# Nanobody mutations against a diguanylate cyclase

The surface covered by the starting nanobody was largely helical, with exposed proline, tyrosine and leucine side chains bordered by charged residues and a loop phenylalanine. It belonged to a diguanylate cyclase, or possibly one domain of it, from an Actinomycetota bacterium.

Target: MSQMDGIFSHDGVKDVLTHCASPPFFYQSLNREIALSERKGHIFSLIRIVLNMSSDYEVKIIEFSHVLRNLTRDEDLVARLGELEFTILLRGEEREAATFRKRIALHYENEIIRGISQVTVVPGEGALEILNRLDAEDLLSLS

Starting nanobody: DVQLVESGGGLVQPGGSLRLSCAASESIIGMIIMAWYRQGPGEQRELVAVIAPSGSTDYADSVKGRFTISRDNAKNMVYLLMSNLRPEDTAVYYCNRFRMGPWGQGTQVTVSS

Predicted complex (target, then binder):
Amino acid sequence: MSQMDGIFSHDGVKDVLTHCASPPFFYQSLNREIALSERKGHIFSLIRIVLNMSSDYEVKIIEFSHVLRNLTRDEDLVARLGELEFTILLRGEEREAATFRKRIALHYENEIIRGISQVTVVPGEGALEILNRLDAEDLLSLS
Amino acid sequence: DVQLVESGGGLVQPGGSLRLSCAASESIIGMIIMAWYRQGPGEQRELVAVIAPSGSTDYADSVKGRFTISRDNAKNMVYLLMSNLRPEDTAVYYCNRFRMGPWGQGTQVTVSS
């Protein structure tokens, strides 16, 4: 039977296929983290990971989601924001995000991951500003 | 698969107003974050407004106070009301699901005297 309502058969919190955070929950969490950063000075980063399309991509994104959850802490958020796209809300500055990116690279070859980009919050930056910066960052291939 | 079609663009003088429309092929716009993006000449596409399932909205700093995103779930429509337009608002405007493709053709907005 088809995936008639698989995209939206959730409570607005988790993606049905991977059980990663849904886009609405991610957006709500991002706004909460920005507010916390402004109030308490906590630093966070976003890491965007885009996968290559393949014929078995649903199996691969499920497996990839498990790897991401194993590499992140409970206070970090793993979201599926597109068909082949994950974004991680990671508590930490640029150094911590770069370390995490390198750990992913150790687990995967270029054939699965198309690229990774990252940004770290800048004081006063709103949600749309940081997301636009993340999209503007070139996707770095694994090497 | 959901198709989104943008319309309502045109040529307008600085200080003018336009309302962009986005028609969705399916009744999903109330269940997801809907967004307006724009891409100016030689520029990267940027997110300018979002509306969440709760109805809450947010805007890029460059358009805050001038643009208003809204939706009509019964008609499967999302709108962008643009007021006090400036030359830097010249762009192709796209309606899309937050962070997902594919992209439509967009609708051109040109602000010039």
């Amino acid at each position: 039977m088809s995936q008639m309502d698989g995209i939206f058969s959730h409570d607005g919190v988790k993606d049905v296929l991977t059980h990663c955070a849904s886009p609405p929950f991610f957006y709500q969490s991002l706004n909460r983290e920005i507010a916390l950063s402004e109030r308490k000075g906590h630093i966070f980063s976003l890491i965007r990971i885009v996968l290559n399309m393949s014929s078995d991509y649903e199996v691969k994104i499920i497996e990839f989601s498990h790897v991401l959850r194993n590499l992140t802490r409970d206070e970090d958020l793993v979201a599926r924001l597109g068909e082949l796209e994950f974004t991680i809300l990671l508590r930490g500055e640029e150094r911590e995000a770069a370390t995490f990116r390198k750990r992913i690279a150790l687990h995967y070859e270029n054939e699965i991951i198309r690229g990774i980009s990252q940004v770290t919050v800048v004081p006063g930056e709103g949600a749309l500003e940081i997301l636009n910066r993340l999209d503007a960052e070139d996707l770095l291939s694994l090497s | 698969d959901v198709q989104l079609v943008e319309s309502g663009g045109g040529l307008v003088q600085p200080g003018g107003s336009l309302r962009l429309s986005c028609a969705a092929s399916e009744s999903i716009i109330g269940m997801i974050i809907m967004a307006w993006y724009r891409q100016g000449p030689g520029e990267q596409r940027e997110l300018v407004a979002v509306i969440a399932p709760s109805g809450s909205t947010d805007y890029a700093d460059s358009v805050k106070g001038r643009f208003t995103i809204s939706r009509d779930n019964a008609k499967n429509m999302v709108y962008l009301l643009m007021s006090n337009l400036r030359p830097e608002d010249t762009a192709v405007y796209y309606c899309n699901r937050f962070r997902m493709g594919p992209w439509g053709q967009g609708t051109q907005v040109t602000v010039s005297s």

All structures and binding effects described here came from computation, and none was measured. Each mutant was made from, and compared with, the best design so far, called the template. Mutations refer to the nanobody, numbered sequentially rather than by an antibody scheme.

## 1. Positions 28 and 99

Changing I to V at position 28 (CDR1) and R to L at 99 (CDR3) was predicted to be harmful. The shorter valine lost steady contact with target F8. Leucine still lay against target L81 but could not keep arginine's salt bridges to target E85 and D135, a plausible cost even though framework L47 gained contact with target L131.

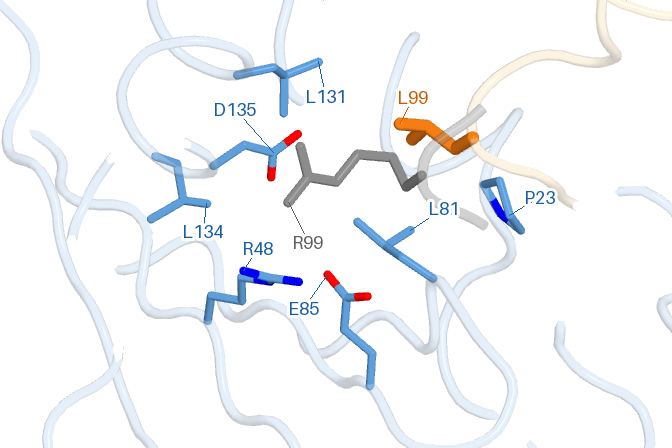
R to L at 99 near target L81, E85 and D135, with the old side chain gray, the new one orange and target residues blue. Only one of the repeated predictions is pictured each time, with dashes for its possible hydrogen bonds; some don't hold up in repeat predictions, and the text doesn't count them.

## 2. Positions 28 and 58

With I to W at position 28 and D to I at 58 (CDR2), the mutant was expected to be a much weaker binder. It could not be placed reliably on the target. Tryptophan added bulk where isoleucine had met target F8, and I58 could not supply aspartate's hydrogen bond to target Y27.

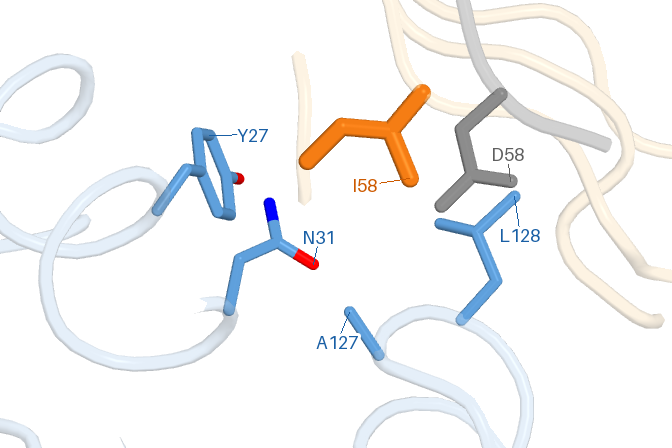
D to I at 58, with target Y27 and L128.

## 3. Positions 50, 98 and 100

V to N at position 50 (CDR2), F to T at 98 and M to F at 100 (both CDR3) were together predicted to be very harmful. No dependable pose emerged. V50 had rested against target Y27 and L128, and F98 against target L131, so polar replacements may have undermined hydrophobic packing. M100 had only grazed the target.

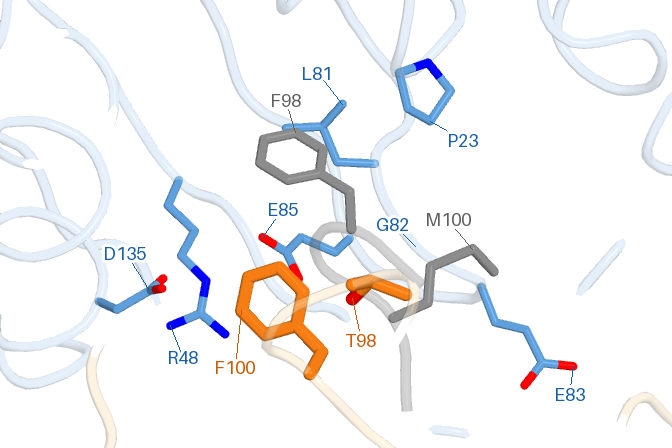
M to F at 100 and F to T at 98, overlaid on the earlier pose near target P23, L81 and G82.

## 4. Positions 31, 33 and 100

Combining M to P at position 31, I to L at 33 (both CDR1) and M to Q at 100 was predicted to be helpful, and this mutant became the template. L33 retained the packing on target P24 and Y27, while P31 and Q100 only brushed the surface. Positions 28 and 31 both lost their packing on target F8, and L47 gained target L131. These contacts did not clearly explain the improvement.

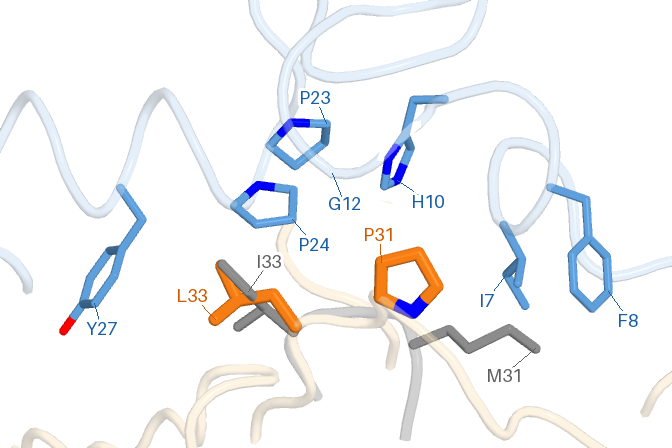
I to L at 33 and M to P at 31, with target F8, H10, P24 and Y27.

## 5. Positions 58 and 99

A much weaker binder was expected from D to H at position 58 with R to Q at 99. Its placement was uncertain. Neutral glutamine could not reproduce the salt bridges to target E85 and D135, and histidine put a ring where aspartate had hydrogen-bonded to target Y27.

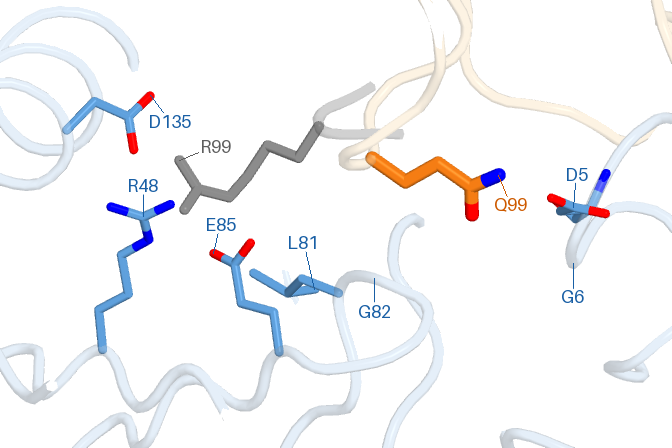
R to Q at 99, overlaid on the earlier pose beside target R48, E85 and D135.

## 6. Positions 52 and 54

The CDR2 mutations A to N at position 52 and S to D at 54 gave what was expected to be a stronger binder, and both were carried forward in the new template. Neither original residue had touched the target steadily. N52 now reached target Y27, and D58 shifted its packing from target L128 to the same tyrosine, while D54 made no lasting contact. Fuller coverage of Y27 may have helped, but the mutations were not tested separately.

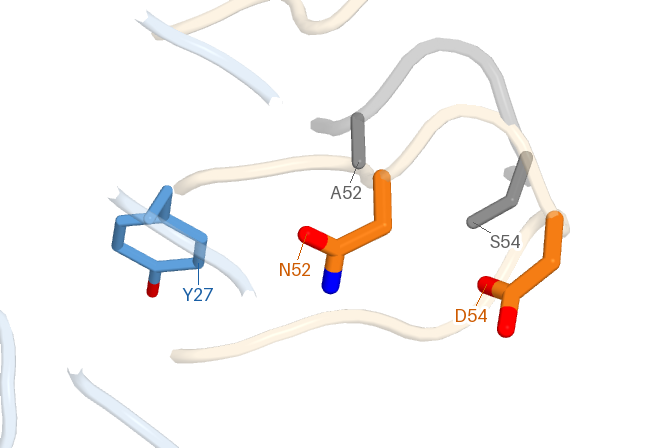
A to N at 52 and S to D at 54, with target Y27.

## 7. Positions 33 and 52

L to P at position 33 with N to F at 52 was predicted to be very harmful. The model gave no trustworthy arrangement. Both original residues had packed on target Y27; proline may have distorted the backbone, or phenylalanine may have crowded the site.

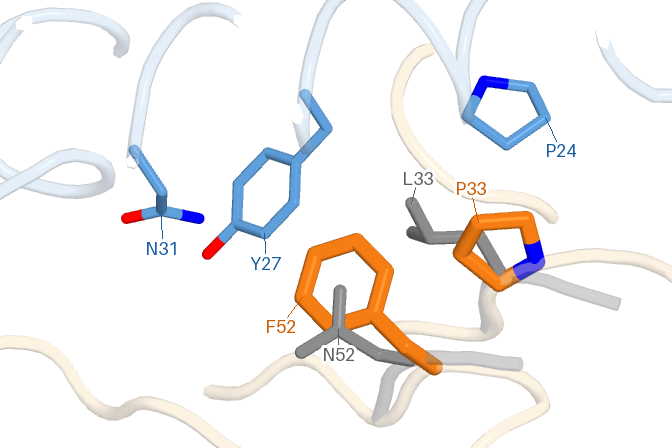
L to P at 33 and N to F at 52, overlaid on the earlier pose near target P24 and Y27.

## 8. Positions 52, 99 and 100

The mutant carrying N to D at position 52, R to G at 99 and Q to L at 100 was expected to be a far weaker binder. Its pose was unresolved. Glycine removed a side chain that, in this template, lay against target P23 and L81 besides forming salt bridges. The other mutations put a charge beside target Y27 and replaced a glutamine that now rested on target F8 and P23.

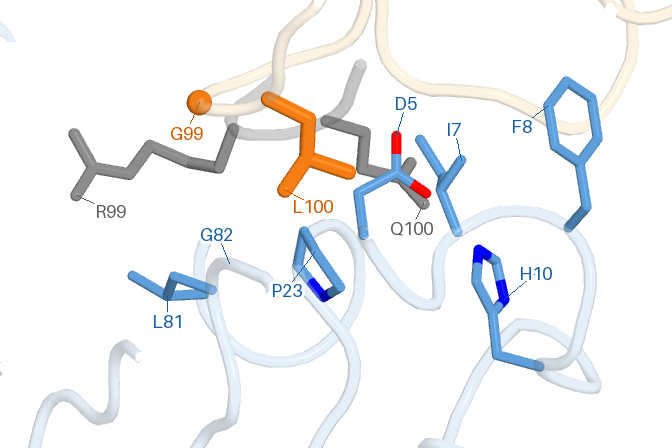
R to G at 99 and Q to L at 100, with target F8, P23 and L81.

## 9. Positions 33 and 99

Pairing L to V at position 33 with R to D at 99 was predicted to be severely harmful. No reliable complex was obtained. In the template's pose, aspartate would have faced acidic target E85 and D135, probably turning attraction into repulsion. Valine also offered less reach toward target P24 and Y27.

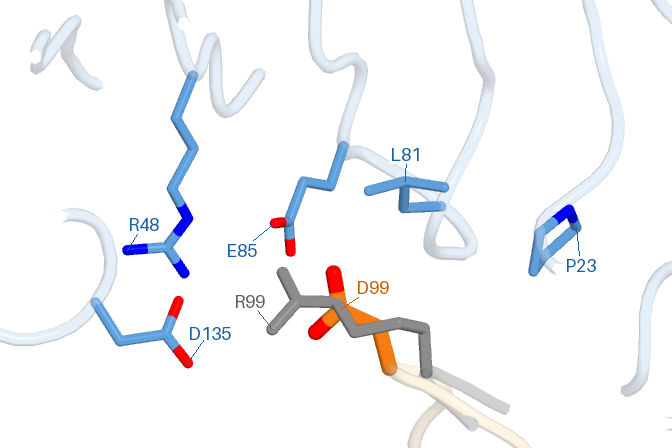
R to D at 99, with target R48, E85 and D135.

## 10. Positions 50 and 58

V to I at position 50 and D to I at 58 produced what was expected to be a much weaker binder. Both isoleucines packed on target Y27 and L128, but the hydrogen bond to Y27 disappeared and the nanobody shifted. N52 moved from target Y27 to P24, and F98 left target L131. Extra hydrophobic bulk apparently did not compensate.

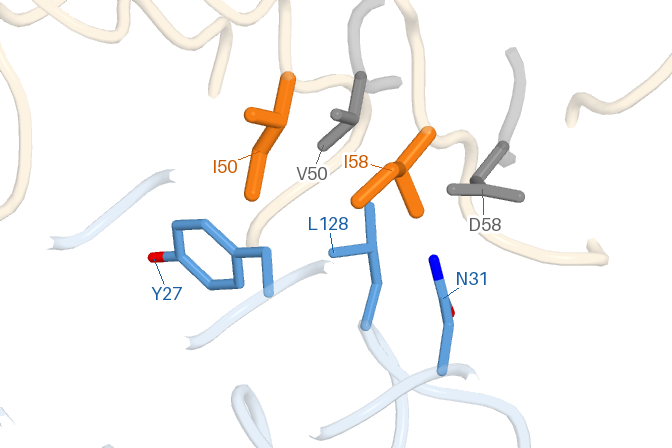
D to I at 58 and V to I at 50, with target Y27 and L128.

## 11. Positions 52 and 100

N to L at position 52 plus Q to R at 100 was predicted to be harmless, with no clear gain, so the template stayed. L52 kept contact with target Y27 and added target Q28, while R100 lost the packing on target F8 and P23. Either the effects offset each other or both positions were tolerant.

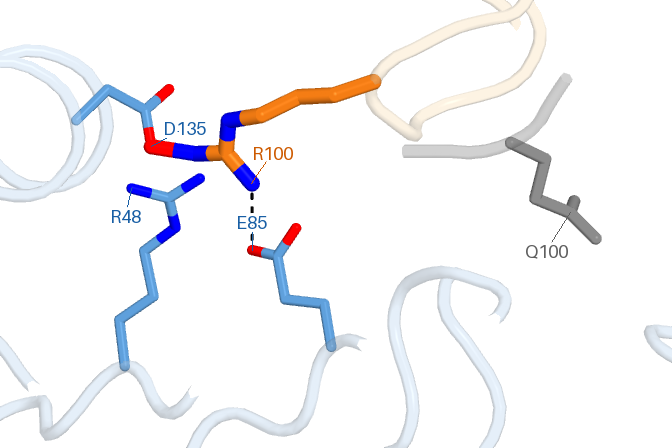
Q to R at 100, with the old binder overlaid on the new pose near target R48, E85 and D135.

## 12. Positions 58 and 99

For D to N at position 58 with R to Y at 99, the predicted effect was harmful. N58 preserved the hydrogen bond to target Y27, although N52 lost touch with that residue. Y99 packed on target P23, L81 and L131 and hydrogen-bonded to target D135, but formed no salt bridge. This suggested that charge mattered at one or both positions.

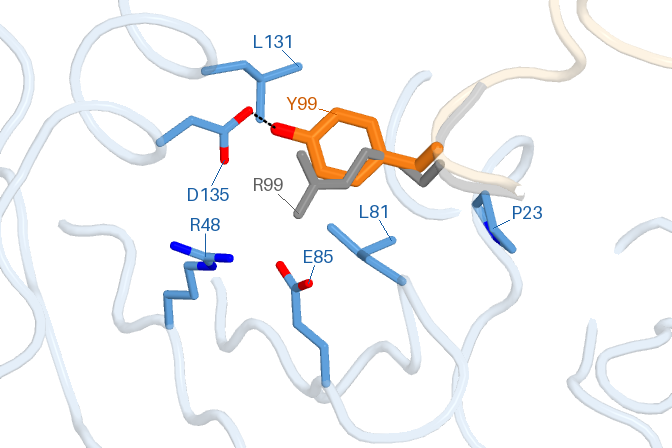
R to Y at 99, with target L81, E85, L131 and D135.

## 13. Positions 50, 97 and 98

Introducing V to T at position 50, R to Y at 97 (CDR3) and F to S at 98 was predicted to be very harmful. The nanobody found no convincing position. Tyrosine could not keep R97's salt bridge to target D5, serine lacked the ring that had covered target P23, Y27 and L131, and threonine brought a hydroxyl to a hydrophobic contact.

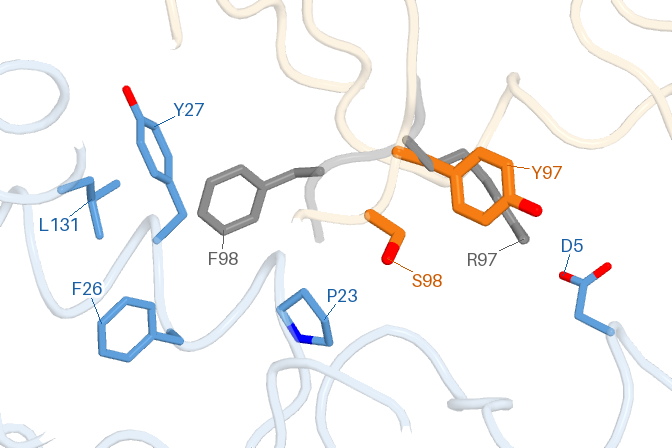
F to S at 98 and R to Y at 97, overlaid on the earlier pose with target D5, P23, Y27 and L131.

## 14. Positions 52, 53 and 100

With N to A at position 52, P to N at 53 (CDR2) and Q to M at 100, the mutant was expected to be about as strong a binder as the template, which was retained. A52 lost target Y27, position 53 remained without steady contact, and M100 packed on target F8 and H10 instead of F8 and P23. The contact between N52 and target Y27 therefore seemed dispensable here.

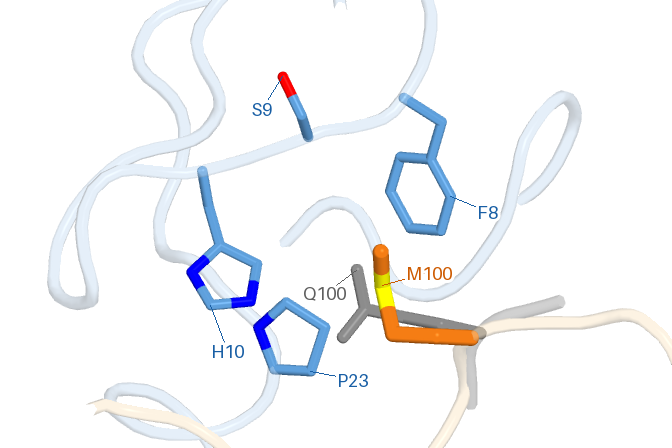
Q to M at 100, with target F8, H10 and P23.

## 15. Positions 33, 58 and 98

A weaker binder was expected from L to M at position 33, D to T at 58 and F to H at 98. The pose moved, and M33 added contact with target P23. T58 packed on target Y27 and L128 without aspartate's hydrogen bond. H98 hydrogen-bonded to Y27 instead but lost target P23 and L131, perhaps because its smaller, polar ring suited that patch less well.

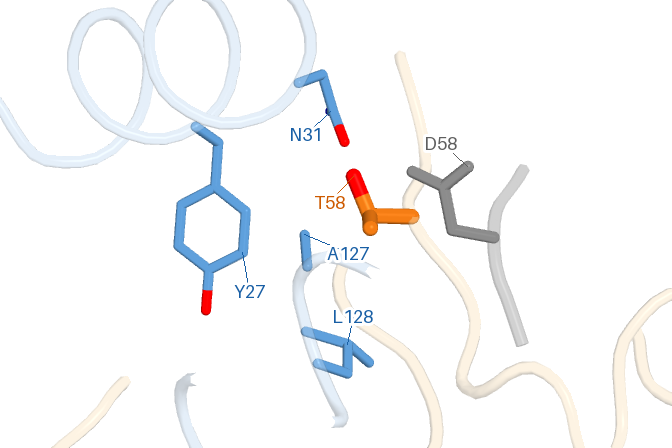
D to T at 58, with target Y27 and L128.

## The best design and the target's preferences

Mutant 6 was the best overall, with a confidently modelled interface, and was expected to be a stronger binder than the starting nanobody. It carried P31, L33, N52, D54 and Q100.

Final nanobody: DVQLVESGGGLVQPGGSLRLSCAASESIIGPILMAWYRQGPGEQRELVAVINPDGSTDYADSVKGRFTISRDNAKNMVYLLMSNLRPEDTAVYYCNRFRQGPWGQGTQVTVSS

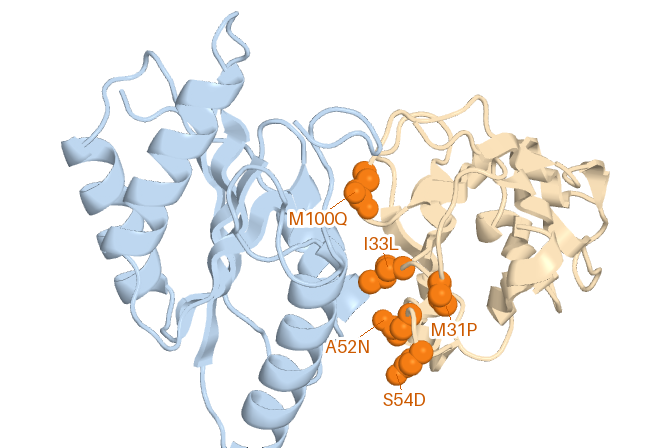
The whole final complex, with the target pale blue, the nanobody pale orange and side chains that differ from the start as orange spheres.

Because mutations always came in groups, preferences at single positions remained inferences. The predictions favored hydrophobic packing around target Y27: L33 toward target P24, compact V50 toward target L128, and aromatic F98 across target P23 and L131. They also favored D58, hydrogen-bonded to Y27, and R99, paired with target E85 and D135 despite nearby target R48. Every mutant that replaced V50, D58, F98 or R99 was predicted to bind more weakly.

R97 paired with target D5 but was changed only once, and framework Q44, L47 and D61 touched the target but were never varied. Positions 52, 53 and 100 accepted some substitutions. The predictions argued against losing the positive charge at 99, putting polar residues at 50 or 98, and trading the aspartate at 58 for hydrophobic bulk.